The target is the tRNA threonylcarbamoyladenosine biosynthesis protein TsaE from Leptospira ryugenii.

Target sequence: MNEVHILASEADFQKVSSAFQNYLDNILKVTDTVCFLLSGHMGAGKTTFVREILKSMGSKDQVNSPTFNLHQTYEAKNTIIHHFDLYRIHEEEEIFQLGFEELWGKEGISFIEWWDRASHLLPKEHCYEILIYSNHPEVREYIFREKKL

Starting minibinder sequence: MILILLFDSPKMRKTAFEMLEGIGKNRFAEGESLEDIADYLELIISLFKDPKVQKEAFKRRKKLIEKLKKEQ

Folding the sequences together gives this model.
Amino acid sequence: MNEVHILASEADFQKVSSAFQNYLDNILKVTDTVCFLLSGHMGAGKTTFVREILKSMGSKDQVNSPTFNLHQTYEAKNTIIHHFDLYRIHEEEEIFQLGFEELWGKEGISFIEWWDRASHLLPKEHCYEILIYSNHPEVREYIFREKKL
Amino acid sequence: MILILLFDSPKMRKTAFEMLEGIGKNRFAEGESLEDIADYLELIISLFKDPKVQKEAFKRRKKLIEKLKKEQ
Repeated sequence: MNEVHILASEADFQKVSSAFQNYLDNILKVTDTVCFLLSGHMGAGKTTFVREILKSMGSKDQVNSPTFNLHQTYEAKNTIIHHFDLYRIHEEEEIFQLGFEELWGKEGISFIEWWDRASHLLPKEHCYEILIYSNHPEVREYIFREKKL
Repeated sequence: MILILLFDSPKMRKTAFEMLEGIGKNRFAEGESLEDIADYLELIISLFKDPKVQKEAFKRRKKLIEKLKKEQ
């Protein structure tokens, strides 16, 4: 798939969401499961991106910061969607003890923040990166691309 | 590569120049080559609709790349 690069203000996020959903729809033509690996510094907009995407997909559940649970599950359009925040994980063994790797590449859509904490446990196929750069106070850069692990 | 530029405000000229600088600096900090950075910024600038803004943006790109080269 072609990389997608978007330069947008917060006011134009609906167009970012539409571009992402088109990208996702193309992925789902060839696979039932996908991991989206969110990259960007703390405060770049990773959690906000996931929250707004879930809202535009018709999820009725509120997206909360996964501070205590590390993992939240949602349903939209007959698809199970997982949101993970691995910020607090210091060892990959903790991921294994929690069983998160049993979902990655095996069930639904996963949005994974701080995914480098679990790099060796990610699936070899159907991983995509969402990079969010806060290059300017008014404009963010969003990049969707394949991730080879 | 698909590149989408969502800048619609008449006041976006200053923002566009500052954004280009931010993109270049961030990509440089992440280890991208100066050639790749310059090419990426050129693609972005090519989508600017105002020829005067494009011309100034290319000038600023040149200055930015020269500055980053000195920092290597």

All structures here are computed, and every verdict on binding comes from a prediction about the interface, not a measurement.

## Position 45

What does p.Ile45Ala do in the binder's second helix? It is predicted to be damaging, so the starting sequence remains the working design. Neither side chain steadily touches the target, and although binder Phe7 gains contact with target Ala8, the contacts do not explain the loss. Isoleucine may support the binder's own fold.

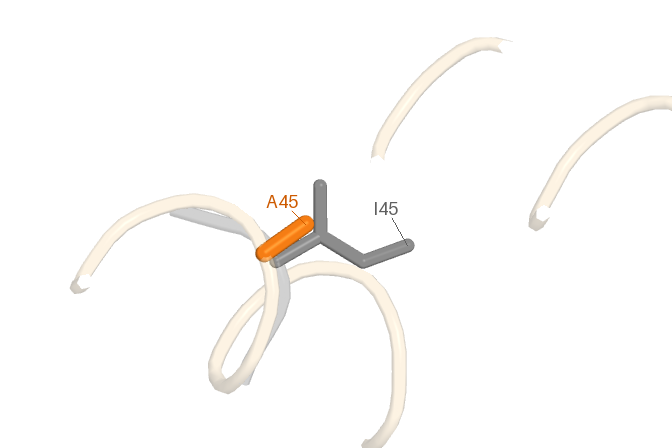
The p.Ile45Ala site, with no target residue near enough to draw; close-ups show old side chains gray, new ones orange and target residues blue. Throughout, dashed lines are the polar contacts of just the one model drawn; some don't hold up in repeat predictions, and the text doesn't count them.

## Position 32

How does p.Glu32Met fare in a binder loop? The edit is predicted to be advantageous and enters the working design. Neither residue makes lasting target contact, but binder Arg27 now rests against target Tyr133, so the benefit may be indirect.

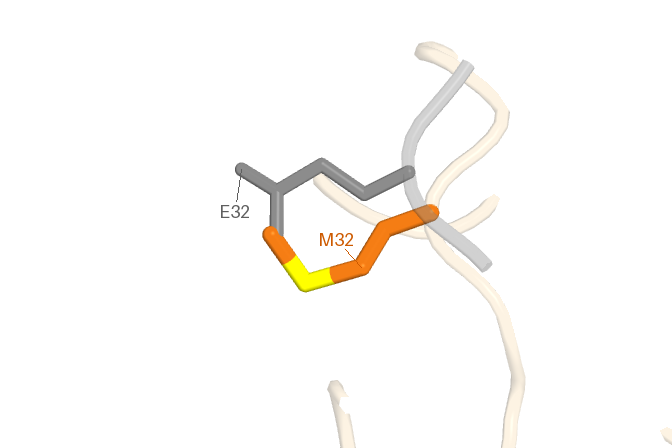
The p.Glu32Met site, with no target residue close enough to show.

## Position 6

What follows from p.Leu6Ala, just past the binder's strand? This candidate is predicted to be advantageous and becomes the working design. Alanine keeps the backbone hydrogen bond with target Leu7 and contact with Ala8 and Lys15, while giving up Ile6 and Asp12. Binder Glu18 also stops packing against target His136. Fewer contacts do not readily explain a gain, though a small side chain may sit more comfortably beside the charged residues.

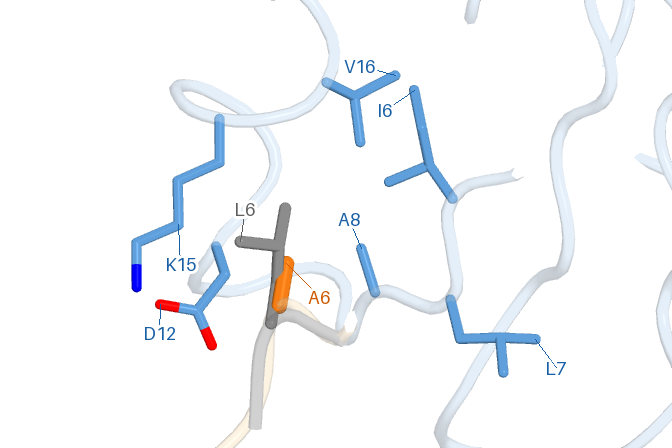
The p.Leu6Ala edit beside target Ile6, Leu7, Ala8, Asp12 and Lys15.

## Position 27

What about p.Arg27Ile in the binder's first helix? It is predicted to be severely damaging and is dropped. Arginine lies against target Tyr133 and forms a salt bridge with Glu141, which short, uncharged isoleucine cannot do. The candidate cannot be placed reliably on the target, so its own contacts are unknown.

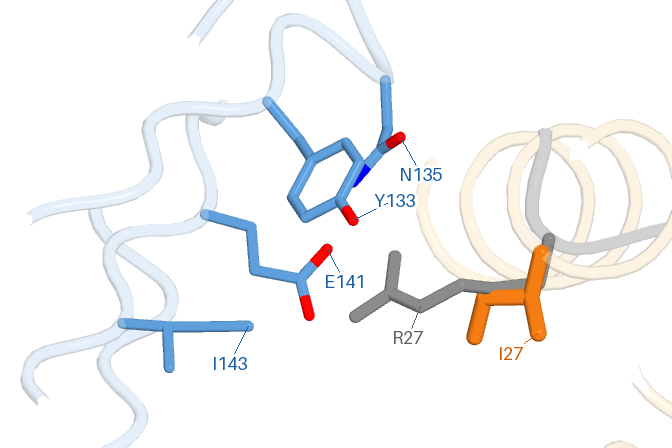
The p.Arg27Ile variant laid onto the earlier pose, near target Tyr133, Asn135, Glu141 and Ile143.

## Position 2

How does the binder's strand respond to p.Ile2Glu? The edit is predicted to be tolerated, but without a gain the working design stays as it is. Side-chain packing against target Asn2 and Val4 disappears, while the backbone hydrogen bonds with Glu3 and His5 persist. The backbone seems to do the important work here.

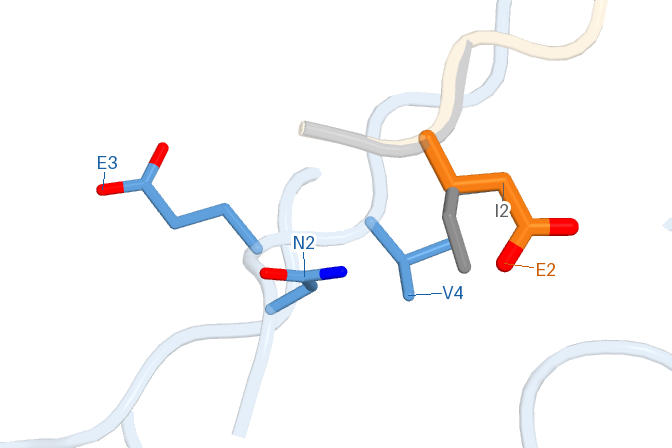
The p.Ile2Glu edit beside target Asn2, Glu3 and Val4.

## Position 3

What happens one residue along, with p.Leu3Tyr? This candidate is predicted to be damaging and is set aside. Tyrosine leans on target His5 as leucine does, but binder Met1 loses its contact with that histidine, while binder Phe7 picks up target Ala8. The larger ring may disturb the start of the strand.

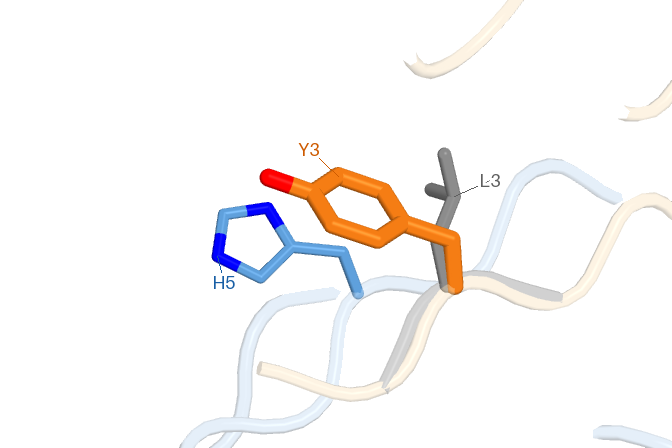
The p.Leu3Tyr edit beside target His5.

## Position 22

What does p.Gly22Leu bring to the first helix? It is predicted to be strongly damaging, and glycine stays. Glycine only grazes target Asn135, whereas leucine presses against Asn135 and His136. Binder Thr15 gains target Val139, but binder Ile23 and Tyr40 lose their packing against target Asn135 and Glu141, respectively. The added bulk probably shifts the helix against this target loop.

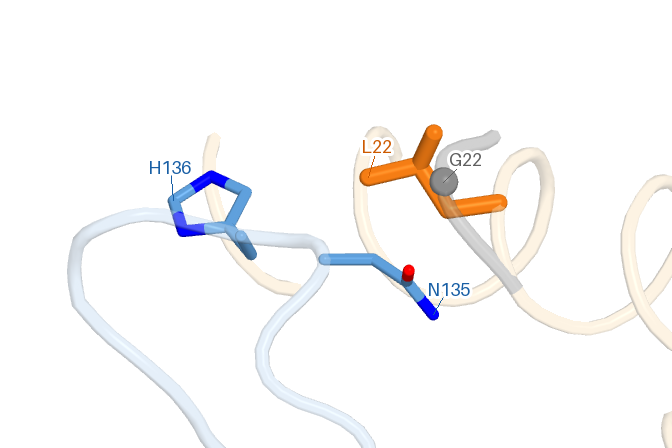
The p.Gly22Leu edit beside target Asn135 and His136.

## Position 4

How does p.Ile4Ala play out in the middle of the strand? The edit is predicted to be highly damaging and is discarded. Backbone hydrogen bonds with target His5 and Leu7 survive, but packing against target Ile6 is lost. Unlike position 2, this one appears to need a substantial hydrophobic side chain as well as strand pairing.

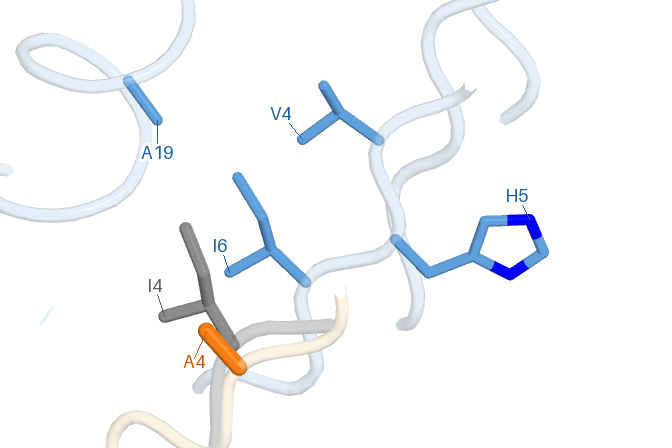
The p.Ile4Ala edit beside target Val4, His5, Ile6 and Ala19.

## Position 18

What is the effect of p.Glu18Thr in the first helix? It is predicted to be damaging, so glutamate remains. Both residues hydrogen-bond to target His136, leaving the difference unexplained by contacts. Glutamate's reach, charge or greater preference for helices could matter.

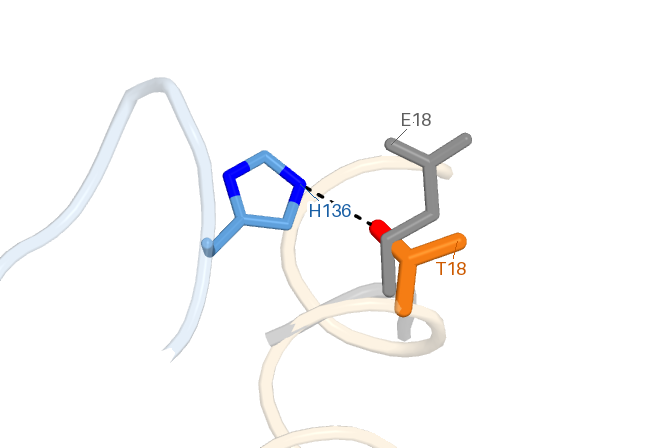
The p.Glu18Thr edit beside target His136.

## Positions 2 and 18

What comes of pairing strand and helix edits in p.Ile2Met/p.Glu18Asn? The pair is predicted to be damaging and is not kept. Met2 retains the backbone bonds but loses packing against target Asn2 and Val4. Asn18 only brushes target His136, without glutamate's hydrogen bond. The earlier single edits make position 18 the likelier cause, though this candidate cannot separate the two.

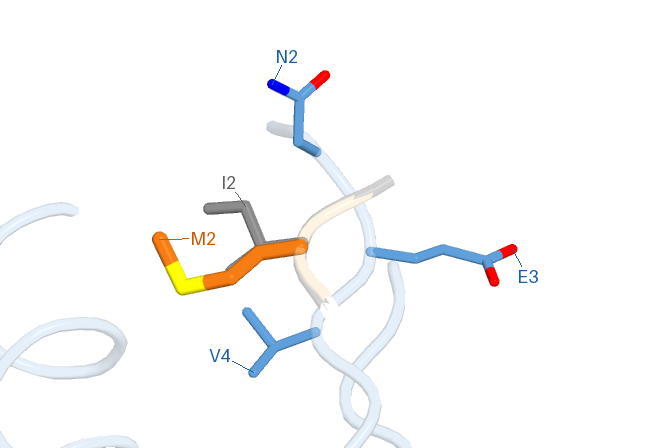
The p.Ile2Met edit beside target Asn2, Glu3 and Val4.

## Positions 6 and 22

How does the binder take p.Ala6Val/p.Gly22Pro? Together the edits are predicted to be very damaging, and neither is retained. Val6 adds contact with target Asp12, and Pro22 sits against target Asn135. Contacts rearrange along the helix, where binder Ile23 loses target Asn135 and binder Arg27 loses target Tyr133. Proline may distort the helix, but valine's bulk could also contribute.

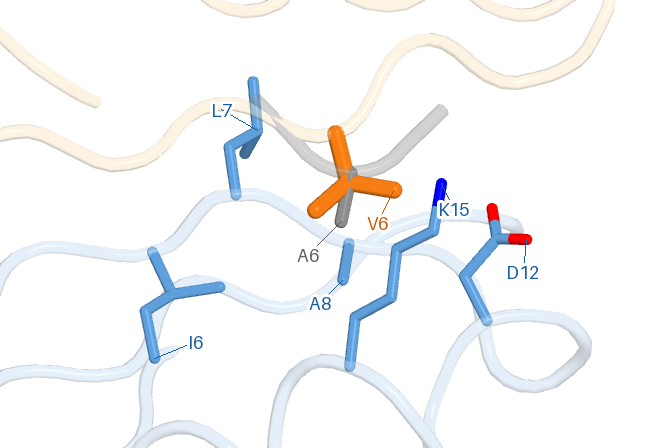
The p.Ala6Val edit beside target Ile6, Leu7, Ala8, Asp12 and Lys15.

## Positions 2 and 3

What do two neighbouring methionines do in p.Ile2Met/p.Leu3Met? They are predicted to be tolerated, leaving the working design unchanged. Met2 again keeps its backbone bonds while shedding side-chain packing, and Met3 takes over leucine's contact with target His5. A flexible chain may fit at position 3 more easily than tyrosine's ring.

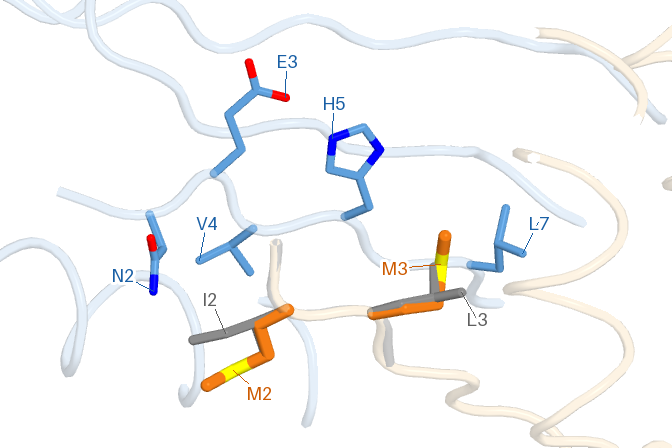
The p.Ile2Met/p.Leu3Met edits beside target Asn2, Glu3, Val4, His5 and Leu7.

## Positions 3 and 9

What results from p.Leu3Ile/p.Ser9Pro, in the strand and the following loop? The combination is predicted to be advantageous, and both edits join the working design. Ile3 scarcely reaches target His5, and position 9 has no steady target contact before or after. Binder Glu18 regains packing against target His136, while binder Ile2 loses target Val4. Isoleucine suits strands and proline stiffens loops, so the binder may hold its shape better, but neither edit can be credited alone.

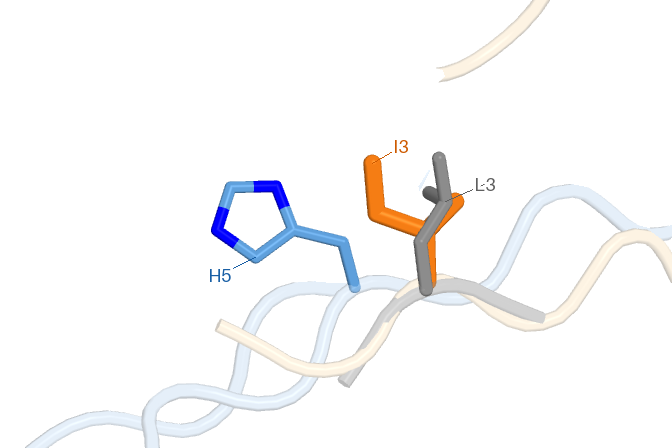
The p.Leu3Ile edit beside target His5.

## Position 7

What does p.Phe7Met do in that loop? It is predicted to be damaging, and phenylalanine stays. The ring touches both target Leu7 and Val139, while methionine keeps only Val139. Bridging these hydrophobic residues seems to call for a broad side chain.

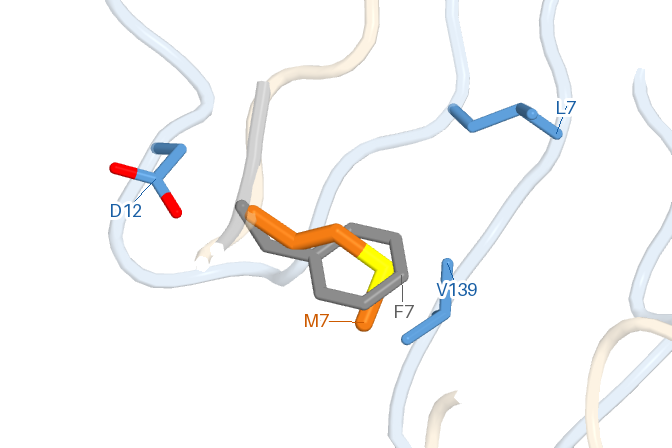
The p.Phe7Met edit beside target Leu7, Asp12 and Val139.

## Positions 2 and 6

How does p.Ile2Glu/p.Ala6Pro turn out? This candidate is predicted to be severely damaging and is left behind. Glu2 keeps its backbone bonds but loses packing against target Asn2, to which binder Met1 now hydrogen-bonds. Pro6 adds contact with target Asp12 but loses alanine's backbone hydrogen bonds to target Leu7 and Lys15. Since p.Ile2Glu alone is tolerated in an earlier working design, suspicion falls on proline, which has no backbone NH to donate.

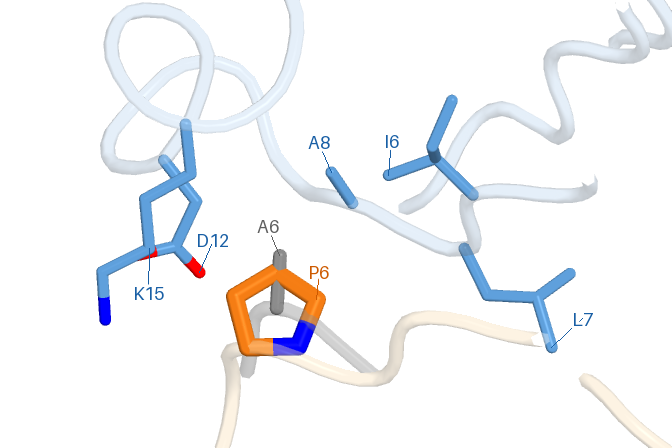
The p.Ala6Pro edit beside target Ile6, Leu7, Ala8, Asp12 and Lys15.

## Position 5

What happens when the strand carries p.Leu5Asp? The edit is predicted to be strongly damaging and is rejected. Leucine nestles against target Leu7, which aspartate hardly touches. A short, charged side chain is probably a poor partner for this greasy surface, and aspartate also tends to disfavor strands.

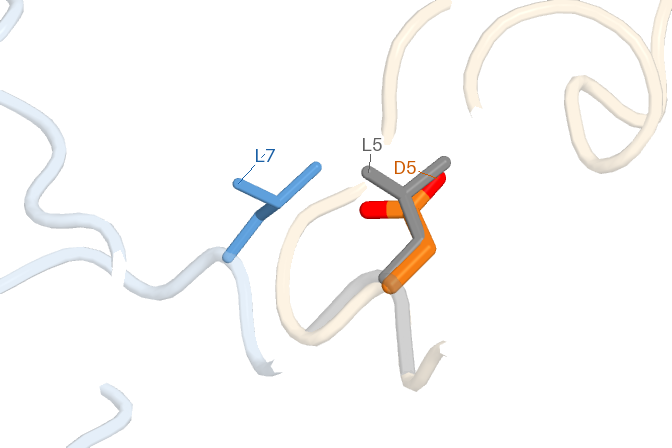
The p.Leu5Asp edit beside target Leu7.

## Position 7 again

And how does p.Phe7Val fare? It is predicted to be highly damaging, so the working design stands. Like methionine, valine keeps target Val139 and loses Leu7. The contacts do not explain its larger penalty, but the shorter side chain may leave more space unfilled.

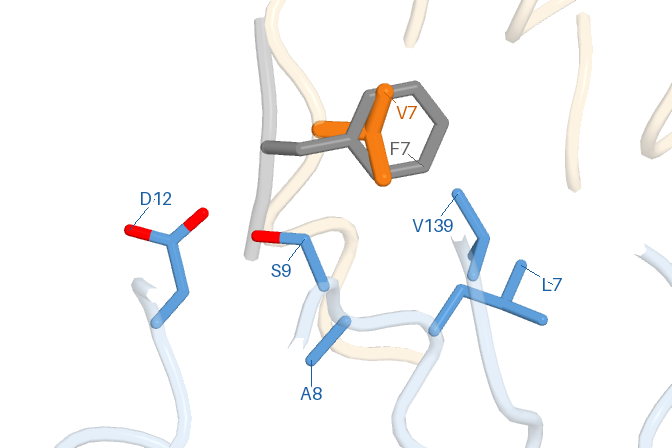
The p.Phe7Val edit beside target Leu7, Ala8, Ser9, Asp12 and Val139.

## The resulting design

The best design carries p.Leu3Ile/p.Leu6Ala/p.Ser9Pro/p.Glu32Met. It is predicted to bind far better than the starting design, and its interface is modelled with confidence.

Final sequence: MIIILAFDPPKMRKTAFEMLEGIGKNRFAEGMSLEDIADYLELIISLFKDPKVQKEAFKRRKKLIEKLKKEQ

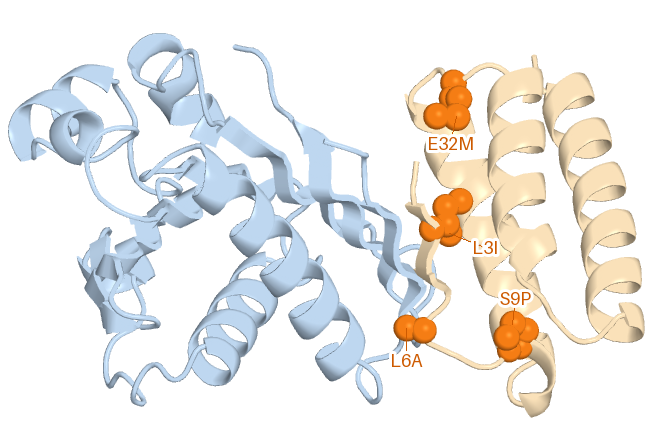
The final complex, with the target pale blue, the binder pale orange and side chains that differ from the start as orange spheres.

## What this target asks of a binder

The predictions favor a binder strand whose backbone pairs with target Glu3, His5 and Leu7. Binder Ile4 should cover target Ile6, Leu5 should meet target Leu7, and Phe7 should span target Leu7 and Val139. Smaller or charged replacements tried at these positions all lower predicted binding. Position 2 is permissive, while position 3 accepts aliphatic chains or methionine better than tyrosine. Position 6 does best with alanine, which is small and leaves the backbone free to hydrogen-bond.

Along the first helix, the predictions favor Glu18 facing target His136, Gly22 leaving room beside target Asn135, and Arg27 reaching target Tyr133 and Glu141. Binder Thr15, Met19, Ile23, Asn26, Glu30, Tyr40 and Ile44 also contact the target, but their roles are untested. Away from the interface, Ile45 and Met32 are favored, as is Pro9 together with Ile3. The modelled outcomes argue against bulk at position 22, losing arginine at 27 and, less certainly, proline at 6 or 22.